# Nanobody edits against a DUF3795 domain-containing protein

The target is a DUF3795 domain-containing protein from unclassified Candidatus Cloacimonadota.

Target sequence: MAKLLSACGLDCPTCECYLATISNDPEQKADIAKRWSTNYHAEIKAEDINCEGCMSTGKRFSWTEQCPIRACVVAKGYENCSQCADFPCPTNQFLYDAVPAAKLNIEELRK

Starting nanobody, numbered sequentially along the chain: EVQLVESGGGLVQAGGSLRLSCVASGISSGSHPDAWYRQPPGNERDWVATIHFPFLYLADSVKGRFTVSRDNAKNTLYLQMNSLEPEDTATYYCWDPWNQIWGQGTLVTVSS

Modelled complex:
């Protein structure tokens, strides 16, 4: 089954915000909003939980605009980091230290 | 000019707790520190924790003892360190991937 990769290589169907968006489940969205509000010291409402992928033309969670990896990919006109000759780089390495699966997805595309 | 300033380090006995802060200053709206690393004496810098939407992960060696959090309104990244062990002795650094800068570091020494 084809993956839907974000700018950094996260498979978006593994993200709870994506899943809640696709299912359009208000209870799921409310639960996510509560937990994320706590984790990020923010006021996130259930109605804010919408994301079809950070590189999609549809709905995106607003904080995708704050991601330096996405910003770089958009500025260069790429679909994700697999198209960058300098991969991996200081901008994305900290994420791959935490989420190696995202790096593996990008590396697979670069083969 | 963006700067990252870590604080909260010090000398603590094993089993103790410390809370580290990393404050971002300067002009960088929407940019903030996302990760903690540490460098034990005489060793390489190791990853400790990342909080970067939608990711919130800690290294296996500190899982269950450390917690990472952020206050976006204050541009501050926190690391709560409980049940400290001598192996946690290191200089702790925060990382801002947007500006590609490290903080100056805060020394944590855990005595046995």
């Amino acid at each position: 089954m084809a993956k839907l990769l974000s700018a950094c290589g996260l498979d978006c169907p593994t993200c709870e915000c994506y899943l809640a968006t696709i299912s359009n489940d208000p209870e799921q969205k409310a639960d996510i909003a509560k937990r994320w509000s706590t984790n990020y010291h923010a006021e996130i409402k259930a109605e804010d939980i919408n994301c079809e992928g950070c590189m999609s033309t549809g709905k995106r969670f607003s904080w995708t605009e704050q991601c330096p990896i996405r910003a770089c990919v958009v500025a260069k006109g790429y679909e994700n980091c697999s198209q960058c000759a300098d991969f991996p780089c200081p901008t994305n390495q900290f994420l791959y230290d935490a989420v190696p699966a995202a790096k593996l997805n990008i590396e697979e595309l670069r083969k | 000019e963006v700067q990252l300033v870590e604080s909260g380090g010090g000398l603590v006995q094993a089993g103790g707790s410390l809370r580290l802060s990393c404050v971002a200053s300067g002009i960088s709206s929407g940019s903030h520190p996302d990760a903690w690393y540490r460098q034990p004496p005489g060793n390489e810098r190791d990853w400790v924790a990342t909080i970067h939407f939608p990711f919130l992960y800690l290294a296996d060696s500190v899982k269950g003892r450390f917690t990472v959090s952020r206050d976006n309104a204050k541009n501050t990244l926190y690391l709560q360190m409980n049940s400290l062990e001598p192996e946690d002795t290191a200089t702790y650094y925060c990382w801002d991937p947007w500006n590609q800068i490290w903080g100056q570091g805060t020394l944590v020494t855990v005595s046995s």

All structures and binding effects here are computational predictions, and none has been measured.

## D to L at position 34, P to E at position 97, Q to V at position 100

This variant is predicted to bind far more weakly than the starting sequence, which remains the parent. In CDR3, E97 hydrogen-bonds to the backbone of target F94 but gives up target P68, while V100 loses the glutamine's hold on target P90 and T91. L34 in CDR1 only grazes F94. Framework packing on target D97 also goes, suggesting a wider disturbance.

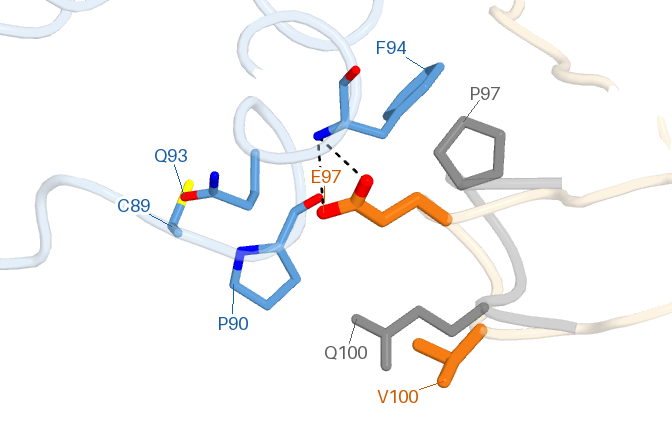
P to E at position 97 and Q to V at position 100 near target P90, Q93 and F94, with the old binder overlaid on the new pose (old side chains gray, new orange, target blue). Throughout, dashed lines are the polar contacts of just the one model drawn; some don't hold up in repeat predictions, and the text doesn't count them.

## G to S at position 30, A to D at position 35

Predicted affinity is much lower, and both CDR1 edits are dropped. S30 loses a faint contact with target Q66. D35 packs on target F94, which A35 only brushed, and binder D34 loses that ring. A carboxylate pressed against a hydrophobic surface may be costly.

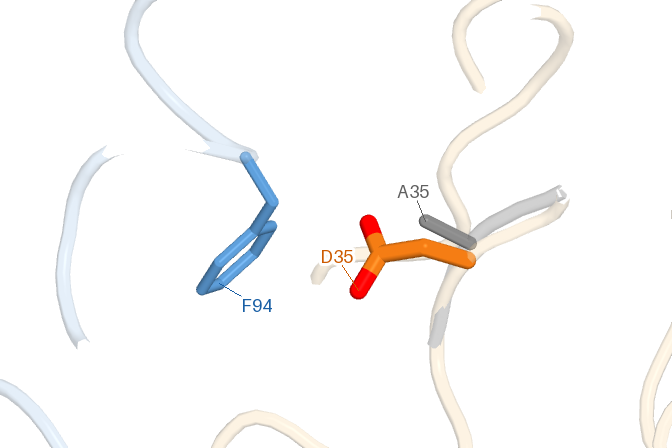
A to D at position 35, beside target F94.

## P to V at position 97

This lone CDR3 edit underperforms in silico and is discarded. Valine keeps the proline's contacts with target P68 and F94 and adds T91, but binder R-group packing nearby suffers as Q100 leaves target P90 and H52 trades target C67 for P68. The branched side chain may unsettle its neighbors.

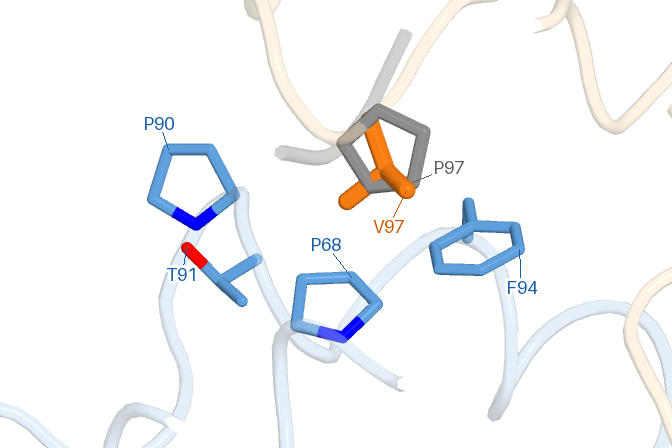
P to V at position 97, among target P68, P90, T91 and F94.

## F to M at position 55, Y to F at position 57

Predicted binding is essentially unchanged, so the parent sequence stays. In CDR2, M55 keeps target L10 but releases L95 and V99. F57 covers target A98 and V99 as tyrosine did, suggesting that the hydroxyl contributes little.

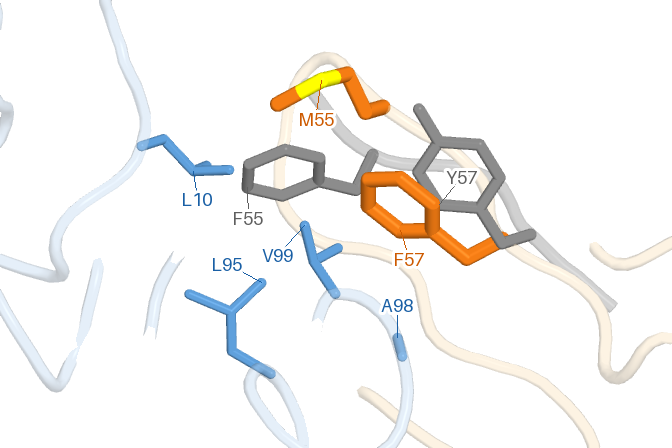
F to M at position 55 and Y to F at position 57, with target L10, L95, A98 and V99.

## I to L at position 51, L to Y at position 56

The variant performs about as well as the parent sequence in silico and is not adopted. L51 in CDR2 preserves aliphatic packing on target Y40. Y56 gives up target N39 and only skims Y40, so its larger ring finds little use.

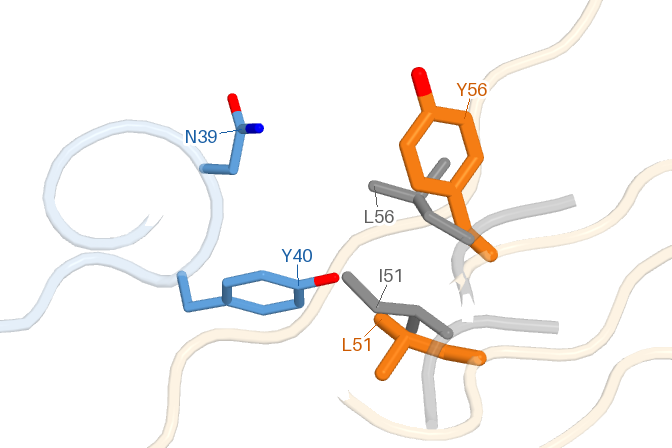
I to L at position 51 and L to Y at position 56, near target N39 and Y40.

## P to N at position 97

This edit is computed to be neutral, and proline stays. Asparagine loses target P68 but keeps F94 and hydrogen-bonds to the backbone of target T91. That bond, which the valine side chain cannot make, may offset the lost packing.

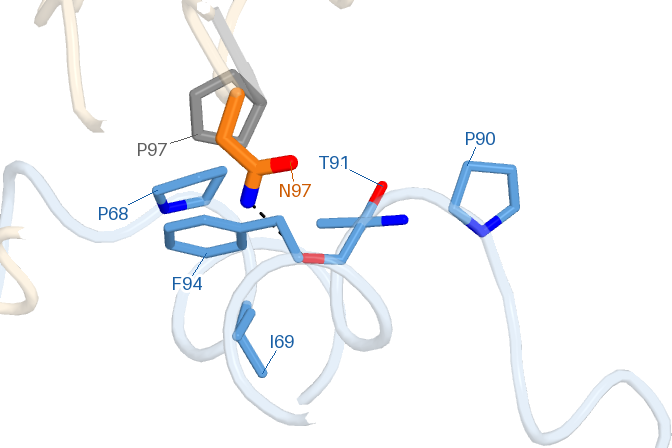
P to N at position 97, with target P68, P90, T91 and F94.

## D to M at position 34

Predicted affinity holds level, leaving the parent sequence in place. M34 loses the aspartate's contact with target F94, while elsewhere in CDR1, S29 and H32 reach target Q66 and S31 reaches target W63. Those gains may compensate.

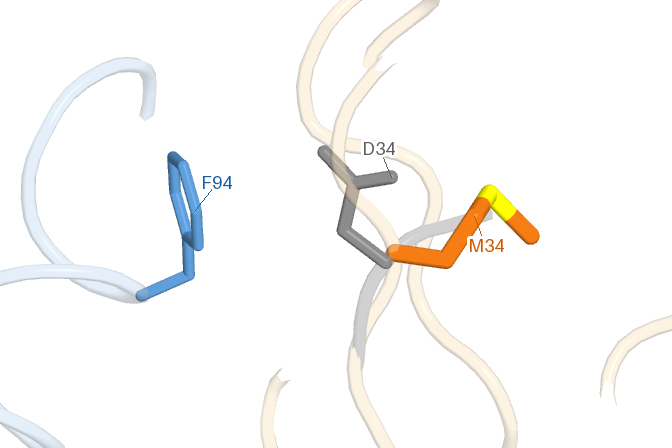
D to M at position 34, near target F94.

## W to M at position 95, P to T at position 97

Together these CDR3 edits are predicted to diminish binding sharply, and neither is kept. W95 lies against target P90 and F94, whereas M95 makes no lasting contact. T97 keeps F94 but loses P68. Binder D34 and T50 also leave F94, so stripping cover from that ring is a plausible cause.

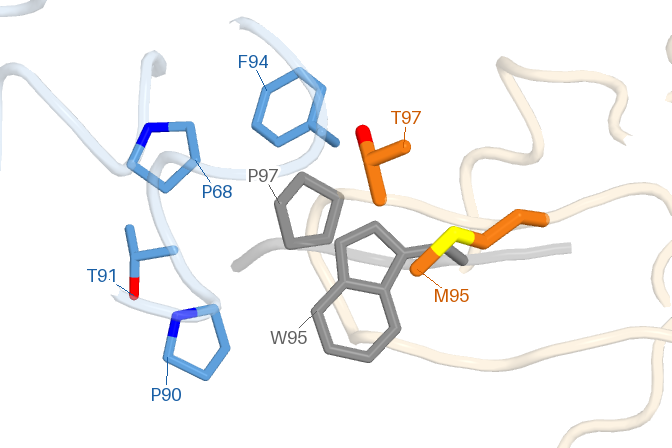
W to M at position 95 and P to T at position 97, with target P68, P90, T91 and F94.

## F to L at position 53

The variant is predicted to bind more tightly and becomes the parent sequence. F53 in CDR2 rests on target W36, F61 and W63, while L53 keeps W63 and takes up Y40. Binder H32 and T50 gain hydrogen bonds to the backbones of target Q66 and F94, respectively. The smaller hydrophobe may seat the loop better among these aromatic rings.

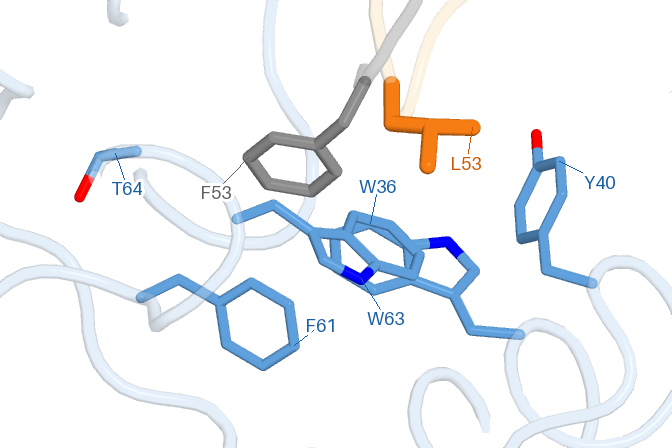
F to L at position 53, among target W36, Y40, F61, W63 and T64.

## P to Y at position 54, Y to Q at position 57

This CDR2 pair is computed to be strongly unfavorable and is set aside. Y54 keeps the proline's packing on target W36 and W63 and its backbone hydrogen bond to Y40, adding contacts that include C15 and F61. However, binder L53 loses Y40, and Q57 keeps target A98 but loses V99. Crowding at 54 or the missing ring at 57 could be responsible.

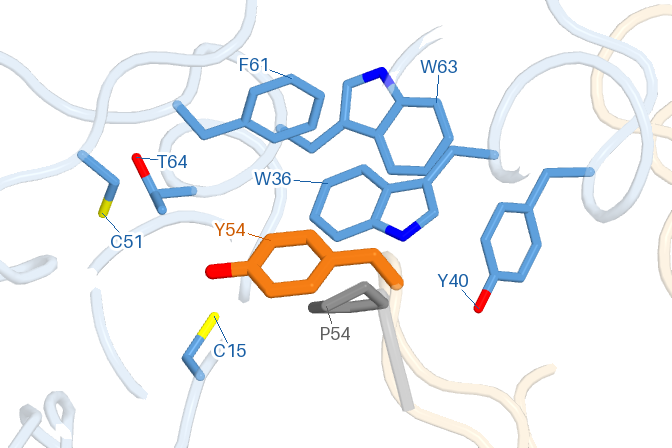
P to Y at position 54, with target C15, W36, Y40, F61 and W63.

## F to I at position 55, Y to S at position 57, P to R at position 97

Predicted affinity is lower, so the parent sequence stands. The pose shifts, with I55 moving from target L10 and C15 to L95 and V99. S57 loses V99 and scarcely reaches target A98, and R97 retains only a glancing contact with target P68. Thinner packing in both CDR2 and CDR3 probably contributes.

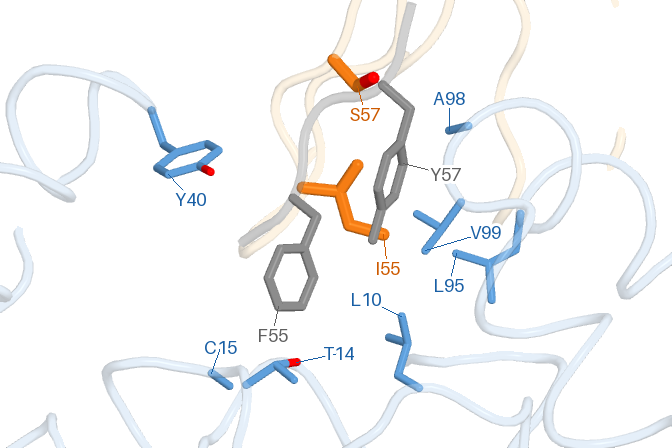
F to I at position 55 and Y to S at position 57, with target L10, C15, L95, A98 and V99.

## P to G at position 54, F to L at position 55

These edits are predicted to boost binding, and both enter the parent sequence. G54 trades the proline's packing for backbone hydrogen bonds to target W36 and N39, keeping the bond to Y40. L55 moves from target L10 and C15 to E16 and W36. Glycine's flexibility and free amide may let CDR2 settle against this helical surface, though neither edit is tested alone.

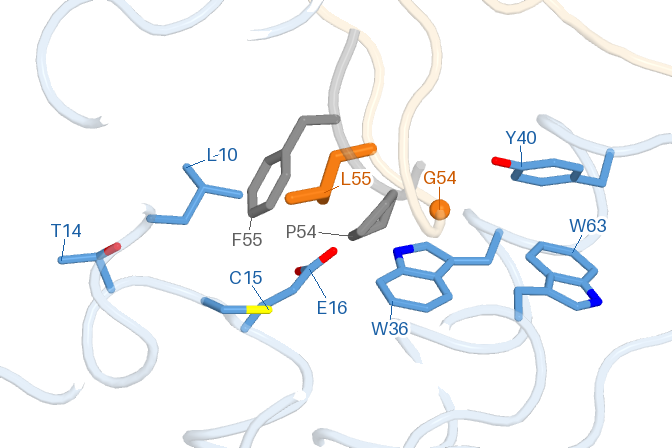
P to G at position 54 and F to L at position 55, with target C15, E16, W36, Y40 and W63.

## P to Y at position 33, G to P at position 54, L to M at position 55

The variant underperforms in silico and is not carried forward. Y33 in CDR1 builds a new patch on target Q66, C67, P68 and F94 and hydrogen-bonds to the W63 backbone. P54, however, forfeits the glycine's bonds to target W36 and N39, and M55 leaves E16 and W36. The CDR2 losses appear to outweigh the new patch.

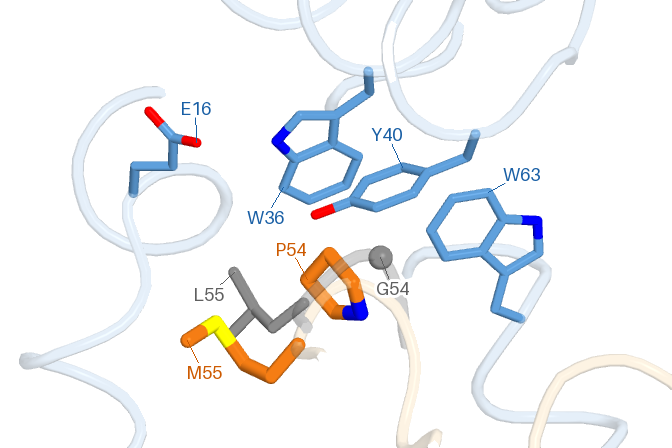
G to P at position 54 and L to M at position 55, with target E16, W36, Y40 and W63.

## G to R at position 54, L to F at position 56, P to I at position 97

Predicted binding is far weaker, and all three edits are dropped. No reliable pose emerges, so new contacts cannot explain the result. Arginine may be too large for the close approach that G54 makes to target W36, N39 and Y40.

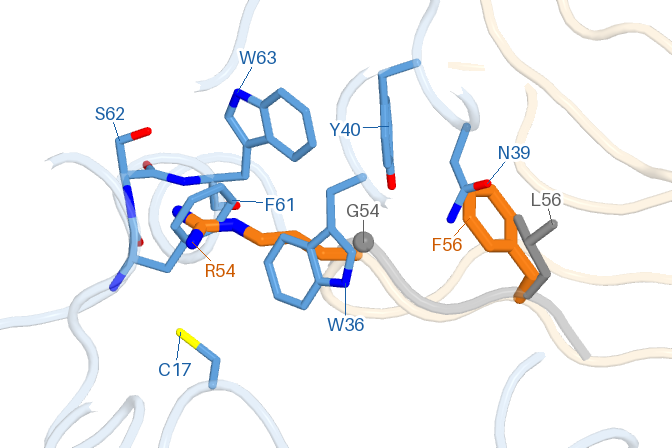
G to R at position 54 and L to F at position 56, overlaid on the earlier design's pose near target W36, N39, Y40 and W63.

## G to Y at position 30, I to W at position 51, Y to L at position 57

This combination underperforms by a wide margin in silico, and the parent sequence is retained. Y30 firms up a faint contact with target Q66, but W51 loses the isoleucine's packing on target N39 and Y40. L57 keeps target A98 without V99. Tryptophan may fit poorly at 51, and leucine may lack the ring's reach at 57.

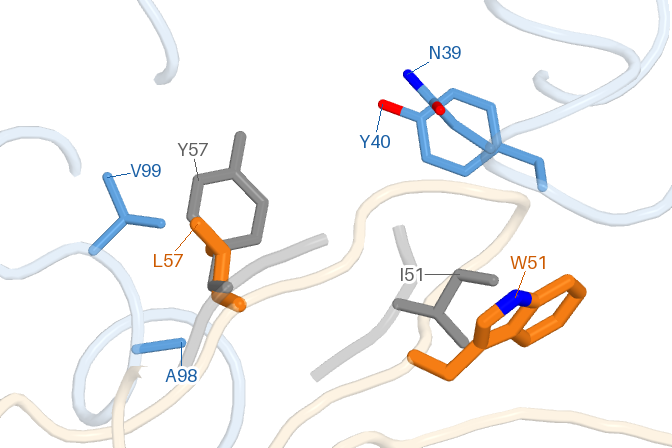
I to W at position 51 and Y to L at position 57, with target N39, Y40, A98 and V99.

## S to L at position 31, L to Y at position 58, Q to R at position 100

Predicted affinity is higher, making this variant the parent sequence. Where S31 has no stable contact, L31 in CDR1 packs on target Y40, W63 and Q66. R100 preserves the glutamine's packing on target P90 and hydrogen bond to T91, and position 58 stays off the target. Framework N72 also gains a backbone hydrogen bond with Y40. The new leucine packing is a plausible contributor, but no variant isolates it.

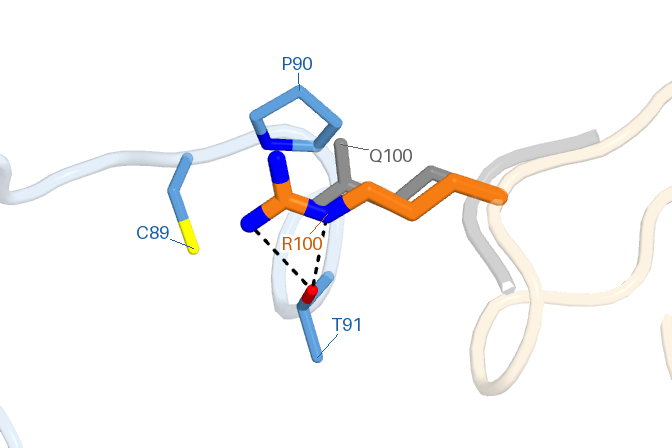
Q to R at position 100, beside target C89, P90 and T91.

## D to A at position 34, G to S at position 54, L to I at position 56

These edits are computed to be highly unfavorable and are discarded. A34 still packs on target F94. S54 keeps the backbone bond to target Y40 but loses those to W36 and N39, and I56 moves from N39 to Y40. Binder I51 also loses N39, hinting that even a small side chain at 54 disturbs this fit.

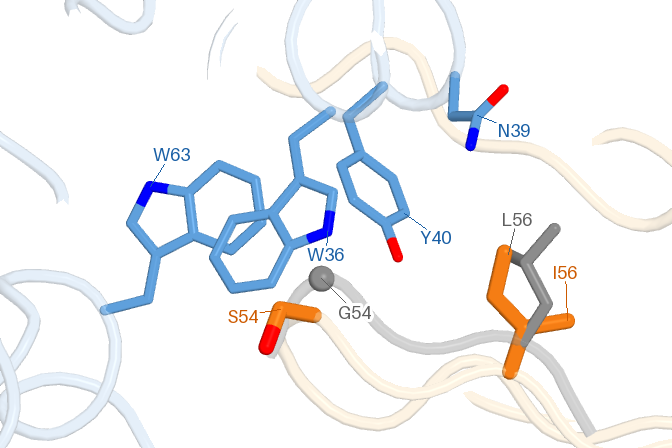
G to S at position 54 and L to I at position 56, with target W36, N39, Y40 and W63.

## I to Q at position 51, L to E at position 56

The variant is predicted to bind more weakly, so the parent sequence is unchanged. Q51 keeps target Y40 but loses N39. E56 replaces the leucine's packing on N39 with a hydrogen bond, while binder G54 loses its own bond to that residue. The polar pair seems a poor exchange for aliphatic packing.

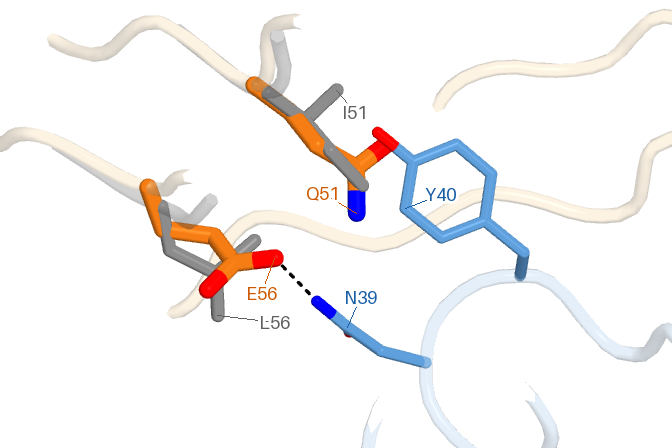
I to Q at position 51 and L to E at position 56, near target N39 and Y40.

## The final design

The best design carries L31, L53, G54, L55, Y58 and R100. It is predicted to bind far more tightly than the starting nanobody, with a confidently modelled interface.

Final sequence: EVQLVESGGGLVQAGGSLRLSCVASGISSGLHPDAWYRQPPGNERDWVATIHLGLLYYADSVKGRFTVSRDNAKNTLYLQMNSLEPEDTATYYCWDPWNRIWGQGTLVTVSS

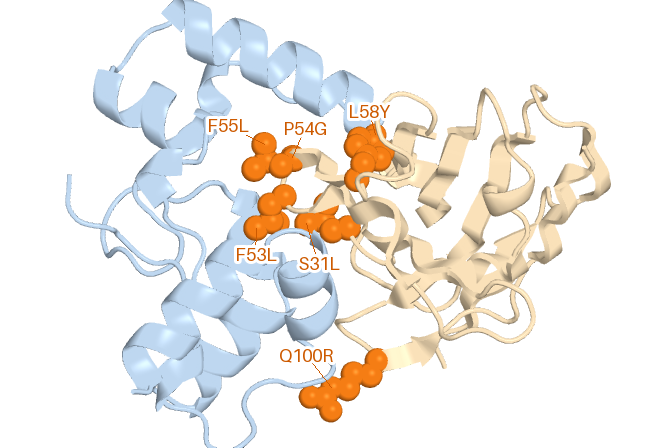
The final complex, with the target pale blue, the binder pale orange and side chains that differ from the start as orange spheres.

## What the predictions favor on this target

Around target W36, N39, Y40 and W63, the predictions favor aliphatic side chains and a close backbone approach. Binder L31, I51, L53, L55 and L56 supply the packing, while G54 and framework R70 and N72 form backbone hydrogen bonds. Leucine over phenylalanine at 53 is the only gain traced to a single edit.

Around target P68, P90 and F94, they favor keeping binder W95, W98 and P97, with asparagine tolerated at 97. Position 100 suits a long polar side chain that reaches target T91. An aromatic ring at 57 covers target A98 and V99, and framework Y37 and W47 hold target D97.

The predictions disfavor valine at 97. With less certainty, since these edits come in combinations, they also disfavor replacing G54, removing the ring at 57 or 95, placing aspartate at 35, tryptophan at 51, or polar residues at 51 and 56 together.